The starting design is a 124-residue nanobody directed at ribosomal protein L7/L12 from Streptomycetaceae, possibly a single domain of it. All structures and binding changes described here are computed predictions, not laboratory measurements.

Target sequence: MPEYVELVCDEMPLSVVVLDPGPRAVEVTKVLRRLTGLSLWHSKTLISSVPATVLEDLPEDAAATAATALREAGALVEVRRQPMSPAQS

Starting design: QVQLVESGGGLVQAGDSLRLACAASGITDSIYTMGWFRQAPGKEREYIARIVSYLGIKYYADSVKGRYTISRDNAKNTAYLQMNSLKPEDTANYYCAAKVYPLGGGVEPSPYYWGQGTQVTVSS

Computed backbone of the complex, before any changes:
């Protein structure tokens, strides 16, 4: 399970998008499971239809760290700005 | 598939503290953010705080910074809102909310799932 970190953040939240799982989809899936805590099946399913947002509500440092891990596993990844969501449906 | 039940609301005096709890049940493995909103009579629903399951990252609205603390007990799938130094202006119906990962891919923003709310009334 991901390590719990009590971080209070004022930064604009970011999302991590996998554009292409690349040639090592199994390794990407393992990284996703580590980053999200999802089951192996859910992690695999999440990237089966790309582009896919795999992480949301991250500060810049956490988003960069996650993106680096996914890229090292072979994925094509983009970090995107997301608006603050005071009242989403 | 995810159900949220709030508890801990009530009537308190200005300056008091109160702890709200939000118990999640159902397919809770996929919850990645839990948060709190409130709605006072005649006002729009206001975001208060959220905690992101990944890394335990916390966000707060400016109106409650320094007075409220969000936390989560992963073993119980429960989020807590500790509210200190309560003011009459904090009187509202408090809603728990959660975001879940979709079963498939996609880039659309994740919607919140909502609890039924718990009333907090702060008298002067």
């Amino acid at each position: 399970m991901p390590e719990y970190v009590e971080l209070v953040c004022d930064e604009m939240p970011l999302s991590v998008v996998v554009l292409d799982p690349g040639p090592r989809a199994v390794e990407v899936t393992k990284v996703l499971r580590r980053l999200t805590g999802l089951s192996l099946w859910h992690s695999k399913t999440l990237i089966s239809s790309v582009p896919a947002t795999v992480l949301e509500d991250l500060p810049e440092d956490a988003a960069a760290t996650a993106a680096t891990a996914l890229r090292e596993a072979g994925a094509l990844v983009e970090v995107r700005r997301q608006p603050m969501s005071p009242a989403q449906s | 598939q995810v159900q949220l039940v709030e508890s801990g609301g009530g009537l308190v005096q200005a300056g008091d503290s109160l702890r709200l709890a939000c118990a999640a049940s159902g397919i809770t493995d996929s919850i990645y953010t839990m948060g709190w909103f409130r709605q006072a009579p005649g006002k729009e629903r206001e975001y208060i705080a959220r905690i992101v399951s990944y890394l335990g990252i916390k966000y707060y609205a400016d109106s409650v910074k320094g007075r409220y603390t969000i936390s989560r007990d992963n073993a119980k799938n429960t989020a807590y809102l500790q509210m200190n130094s309560l003011k009459p202006e904090d009187t509202a119906n408090y809603y728990c909310a959660a975001k879940v990962y979709p079963l498939g891919g996609g880039v659309e923003p994740s919607p919140y799932y909502w609890g039924q709310g718990t009333q907090v009334t702060v008298s002067s």

Numbering is sequential along each chain, and residues belong to the binder unless marked as the target's. The design sits over an acidic pair on a target strand: Y32 and S110 hydrogen-bond to target E56, while T33, R50, Y59 and K99 converge on target D57. On one side, CDR2 lies against target L7, C9 and P59. On the other, CDR3 covers target L38, L46 and P51 and pairs its backbone with target T53. This design is the reference until a variant surpasses it.

## Variant 1

The substitutions Y to I at position 54 and L to V at position 103 leave predicted target engagement comparable to the reference. In CDR2, residue 54 moves from target L35 to the adjacent T36, while residue 103 in CDR3 still only grazes a target helix. Neither substitution is kept.

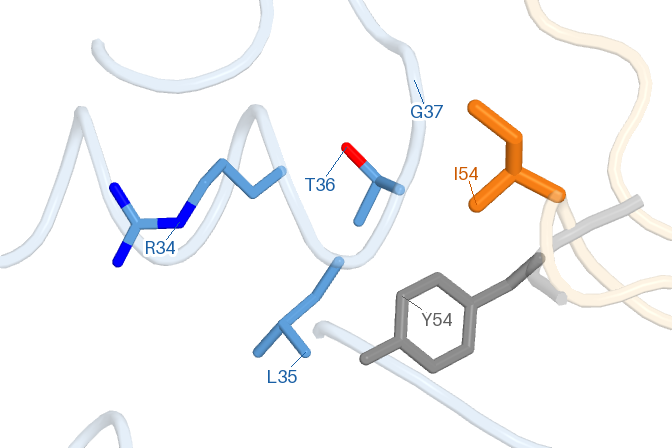
Y to I at position 54 near target L35 and T36, with the old binder overlaid on the new pose (old side chain gray, new orange, target residues blue). Each close-up shows one of several predicted models, with close polar atoms joined by dashes; the text counts only contacts that most of the models share.

## Variant 2

With P to S at position 102 and V to A at position 107, predicted binding deteriorates. Serine loses proline's packing against target L46 and its backbone hydrogen bond to target H42. Alanine keeps target P51 but trades target A52 for a backbone bond to target T53. Reduced nonpolar contact in CDR3 may be responsible.

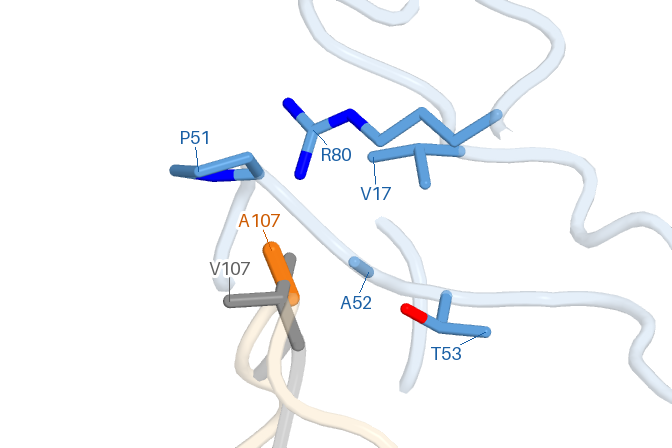
V to A at position 107 beside target P51, A52 and T53.

## Variant 3

The variant carrying I to V at position 51 and Y to F at position 59 is predicted to perform on par with the reference, which is retained. Residue 51 makes no stable target contact in either form. The pose shifts, and F59 rests on target P59 instead of target C9 and D57.

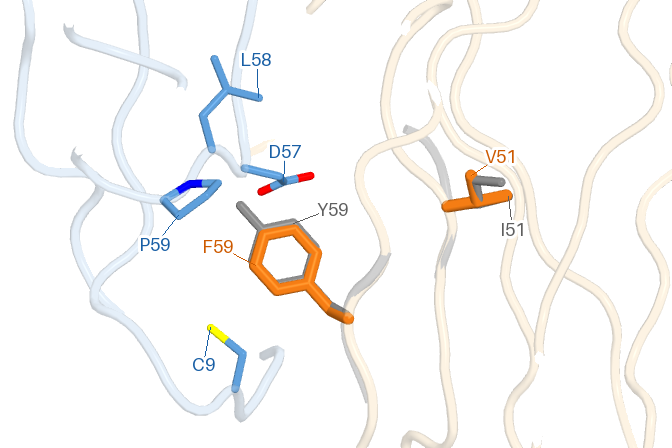
I to V at position 51 and Y to F at position 59, overlaid on the new pose, with target C9, D57 and P59.

## Variant 4

Substituting T to K at position 33 and Y to F at position 54 improves predicted engagement. In CDR1, lysine replaces a hydrogen bond to target D57 with salt bridges to target E56 and D57, although K99 and S110 lose their bonds to that pair. F54 stays against target L35. Charge complementarity is a plausible cause, but the substitutions are not tested separately. Both enter the new reference.

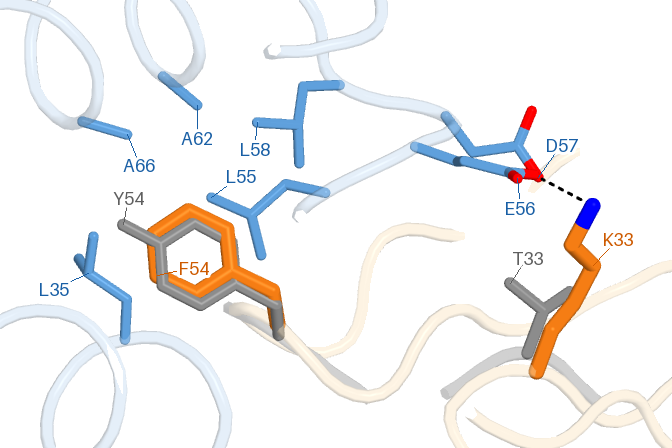
T to K at position 33 and Y to F at position 54 with target L35, E56 and D57.

## Variant 5

With L to S at position 55, predicted binding deteriorates sharply. This CDR2 leucine only brushes target E3, L7 and A62, yet the serine variant cannot be placed reliably on the target. Such light contacts do not explain so large a loss.

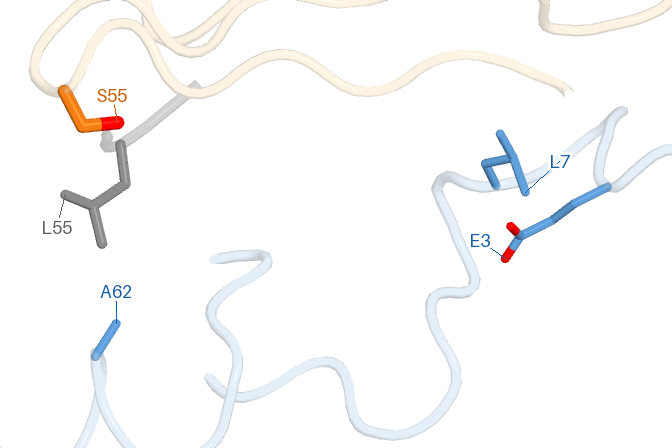
L to S at position 55 near target E3, L7 and A62.

## Variant 6

The variant with Y to V at position 101 is expected to perform worse than the reference. Valine keeps target L38 and L46 and gains target H42, but no longer reaches target T36. Elsewhere, K33 and I57 lose contacts. The broad aromatic ring probably spans this patch better.

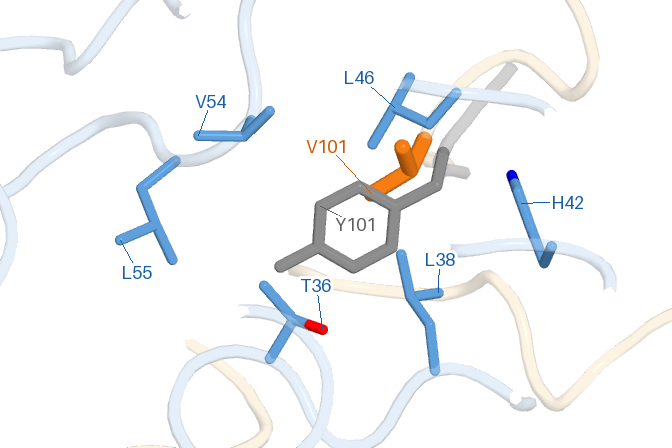
Y to V at position 101 among target T36, L38, H42 and L46.

## Variant 7

The substitution R to Y at position 50 greatly reduces modelled engagement. The salt bridge to target D57 gives way to packing against target M12, the pose shifts, and K33 loses its bridge to target E56. A neutral ring appears a poor replacement for positive charge beside the acidic pair.

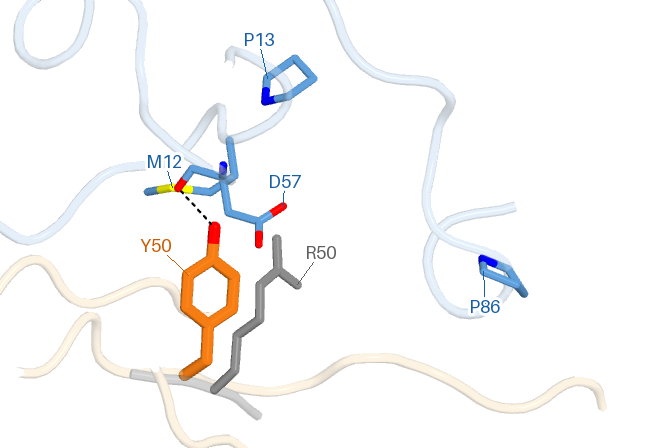
R to Y at position 50 with target M12 and D57.

## Variant 8

With L to G at position 103 and V to A at position 107, computed binding declines. Glycine loses the backbone hydrogen bond to target T45, and alanine exchanges packing against target P51 and A52 for a backbone bond to the former. New contacts from D29 do not compensate, perhaps because the trimmed CDR3 is more flexible and buries less surface.

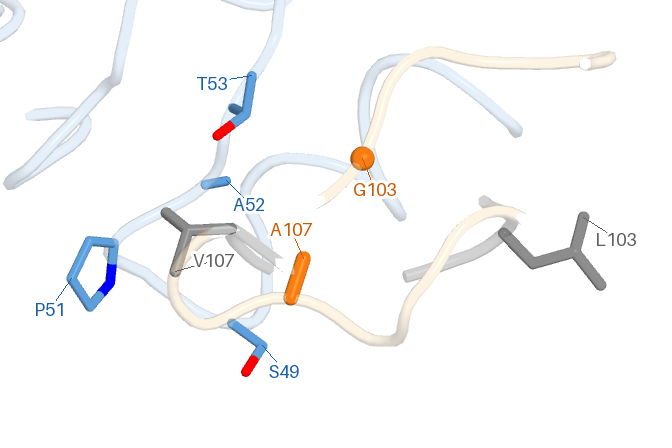
L to G at position 103 and V to A at position 107, overlaid on the new pose, with target P51, A52 and T53.

## Variant 9

The variant combining Y to D at position 59 and G to Y at position 106 is predicted to perform far worse than the reference. The pose shifts, residue 59 lets go of target P13 and D57, and residue 106 loses its backbone bonds to target S49 and T53. Either repulsion near target D57 or crowding at the former glycine could contribute.

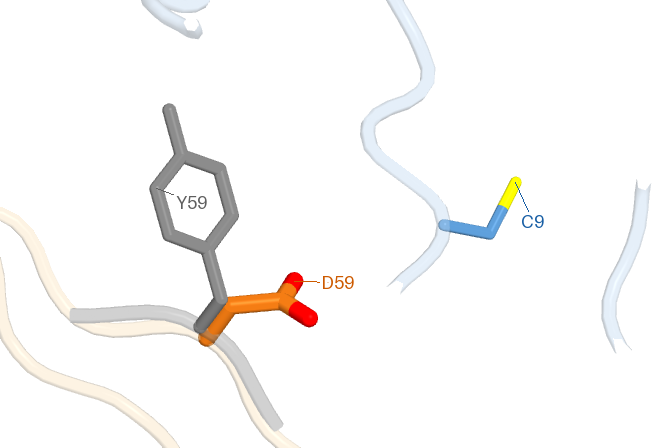
Y to D at position 59, overlaid on the new pose, beside target C9.

## Variant 10

Substituting L to G at position 55 and V to A at position 107 strongly reduces predicted engagement. Residue 55 remains peripheral, now near target Y4 and V5. Alanine bonds through its backbone to target T53 but gives up packing against target P51 and A52. The result echoes earlier truncations at both positions without separating their effects.

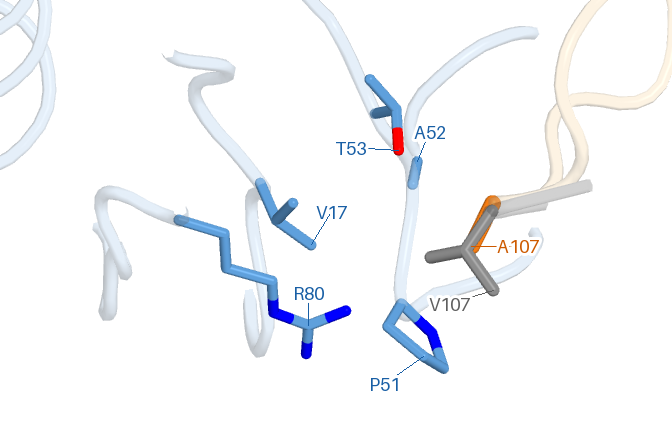
V to A at position 107 with target P51, A52 and T53.

## Variant 11

With I to L at position 57 and G to R at position 105, modelled binding deteriorates markedly. Leucine exchanges target L58 for target M12, and arginine finds no lasting partner where glycine lay near target L46 and S49. The pose shifts, breaking the bridges from R50 to target D57 and from K33 to target E56, which may account for the decline.

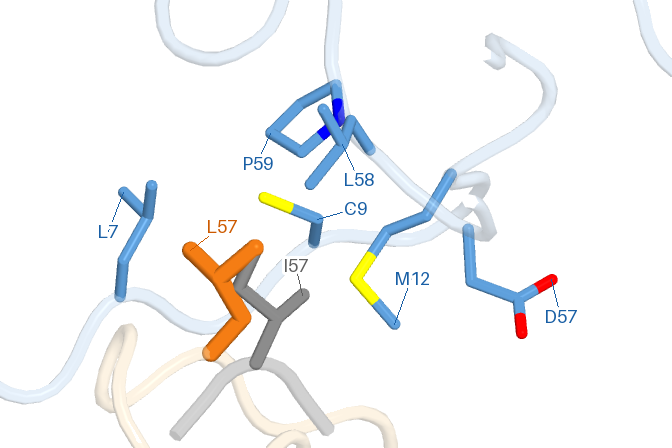
I to L at position 57 among target L7, M12, L58 and P59.

## Variant 12

The variant with G to Y at position 106 and V to Y at position 107 is expected to perform far worse than the reference. Backbone pairing with target S49 and T53 disappears, and residue 107 keeps target P51 but loses target A52. Two bulky rings probably prevent the close approach that backbone hydrogen bonds require.

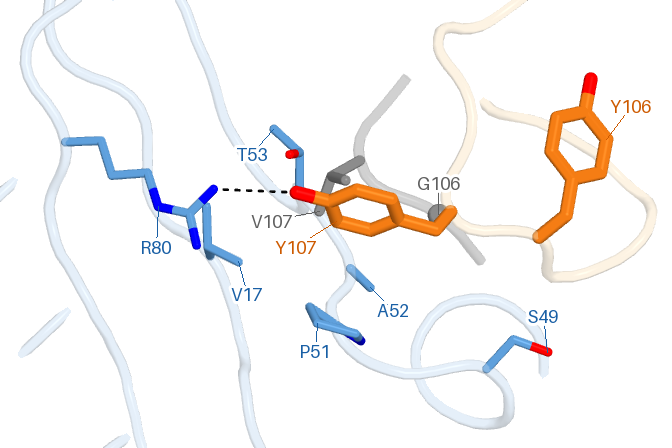
G to Y at position 106 and V to Y at position 107 with target S49, P51 and T53.

## Variant 13

The substitution G to R at position 104 improves predicted engagement. Like glycine, arginine only skims target T45 and L46, now also approaching target S48 and S49, and it forms no salt bridge. Neighbouring G105 gains a backbone bond to target L46, while V107 leaves target A52. The benefit may therefore come indirectly, through loop conformation. This variant becomes the reference.

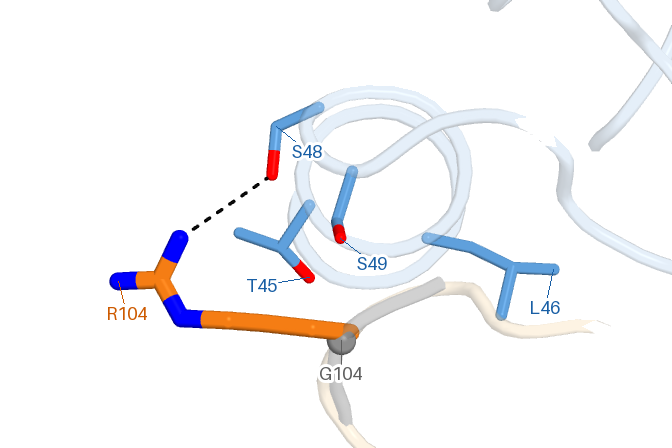
G to R at position 104 near target T45, L46, S48 and S49.

## Variant 14

With I to L at position 57 alone, predicted binding deteriorates steeply. Leucine retains target L7, L58 and P59 and adds target M12, so its own contacts do not explain the result. K33 loses its bridge to target E56 and V52 leaves target D57, suggesting that the altered branching disturbs the fit at the acidic pair.

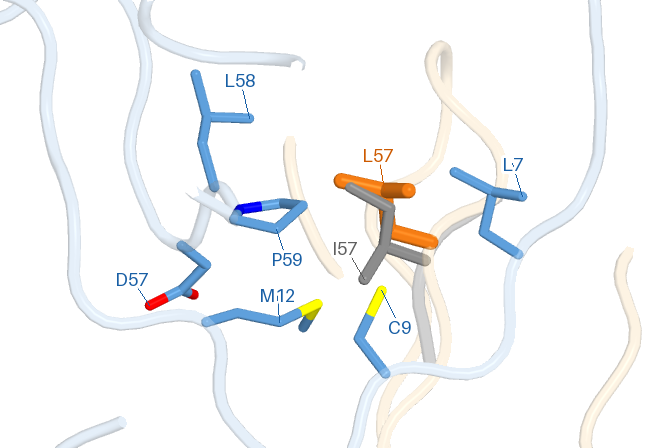
I to L at position 57 with target L7, M12, L58 and P59.

## Variant 15

The variant carrying Y to F at position 59 and L to I at position 103 is predicted to perform better than the reference. Phenylalanine gives up the hydrogen bond to the backbone of target D57 but packs against target P13 as well as C9 and D57. Isoleucine leaves target W41, keeps its backbone bond to target T45 and adds one to target L46. Neither can be credited alone, and F59 brings no gain in the setting of variant 3. Both join the reference.

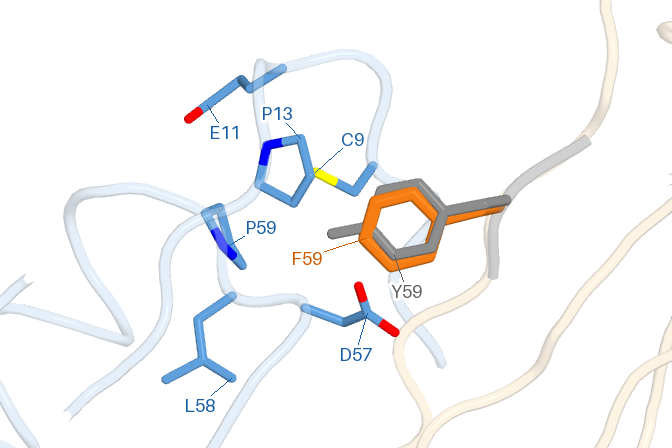
Y to F at position 59 among target C9, P13 and D57.

## Variant 16

Substituting F to Y at position 59 and V to W at position 107 reduces computed engagement. Tyrosine regains its bond to the backbone of target D57 but loses target P13. Tryptophan rests on target V17 instead of P51, while I103 and G105 lose bonds to target T45 and S49, possibly because the large ring displaces CDR3. The reference stands.

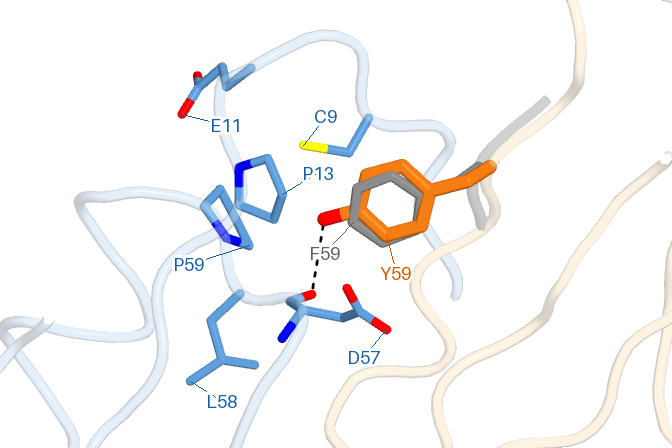
F to Y at position 59 with target C9, P13 and D57.

## The resulting design

The best design overall is variant 15, predicted to bind far better than the start, with a confidently modelled interface. It carries T to K at position 33, Y to F at positions 54 and 59, L to I at position 103 and G to R at position 104.

Final sequence: QVQLVESGGGLVQAGDSLRLACAASGITDSIYKMGWFRQAPGKEREYIARIVSFLGIKFYADSVKGRYTISRDNAKNTAYLQMNSLKPEDTANYYCAAKVYPIRGGVEPSPYYWGQGTQVTVSS

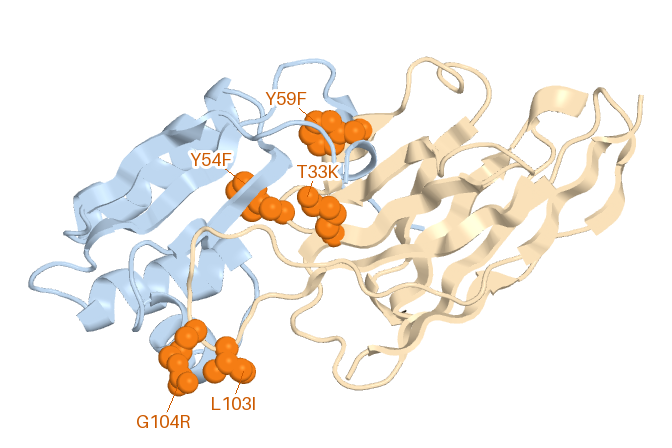
The whole final complex, with the target pale blue, the binder pale orange and side chains that differ from the start as orange spheres.

The predictions favor positive charge facing target E56 and D57, supplied by K33 and R50 and supported by a hydrogen bond from Y32. Around this centre they favor hydrophobic side chains of particular shapes: F54 against target L35, F59 against target C9 and P13, aromatic Y101 across target T36, L38 and L46, and isoleucine rather than leucine at position 57. Leucine is preferred at position 55 despite its modest contact.

Backbone hydrogen bonds secure the flanks, from K58 to target L7 and C9, and from CDR3 to target H42, T45, L46, S49 and T53. The favored loop has P102, I103 and R104, glycines at positions 105 and 106, and a medium-sized valine at position 107, although most of that evidence comes from paired substitutions. The predictions argue against removing the charge at position 50, shrinking residues 55 or 101 and, less certainly, placing an acid at position 59 or bulky side chains at positions 105 to 107.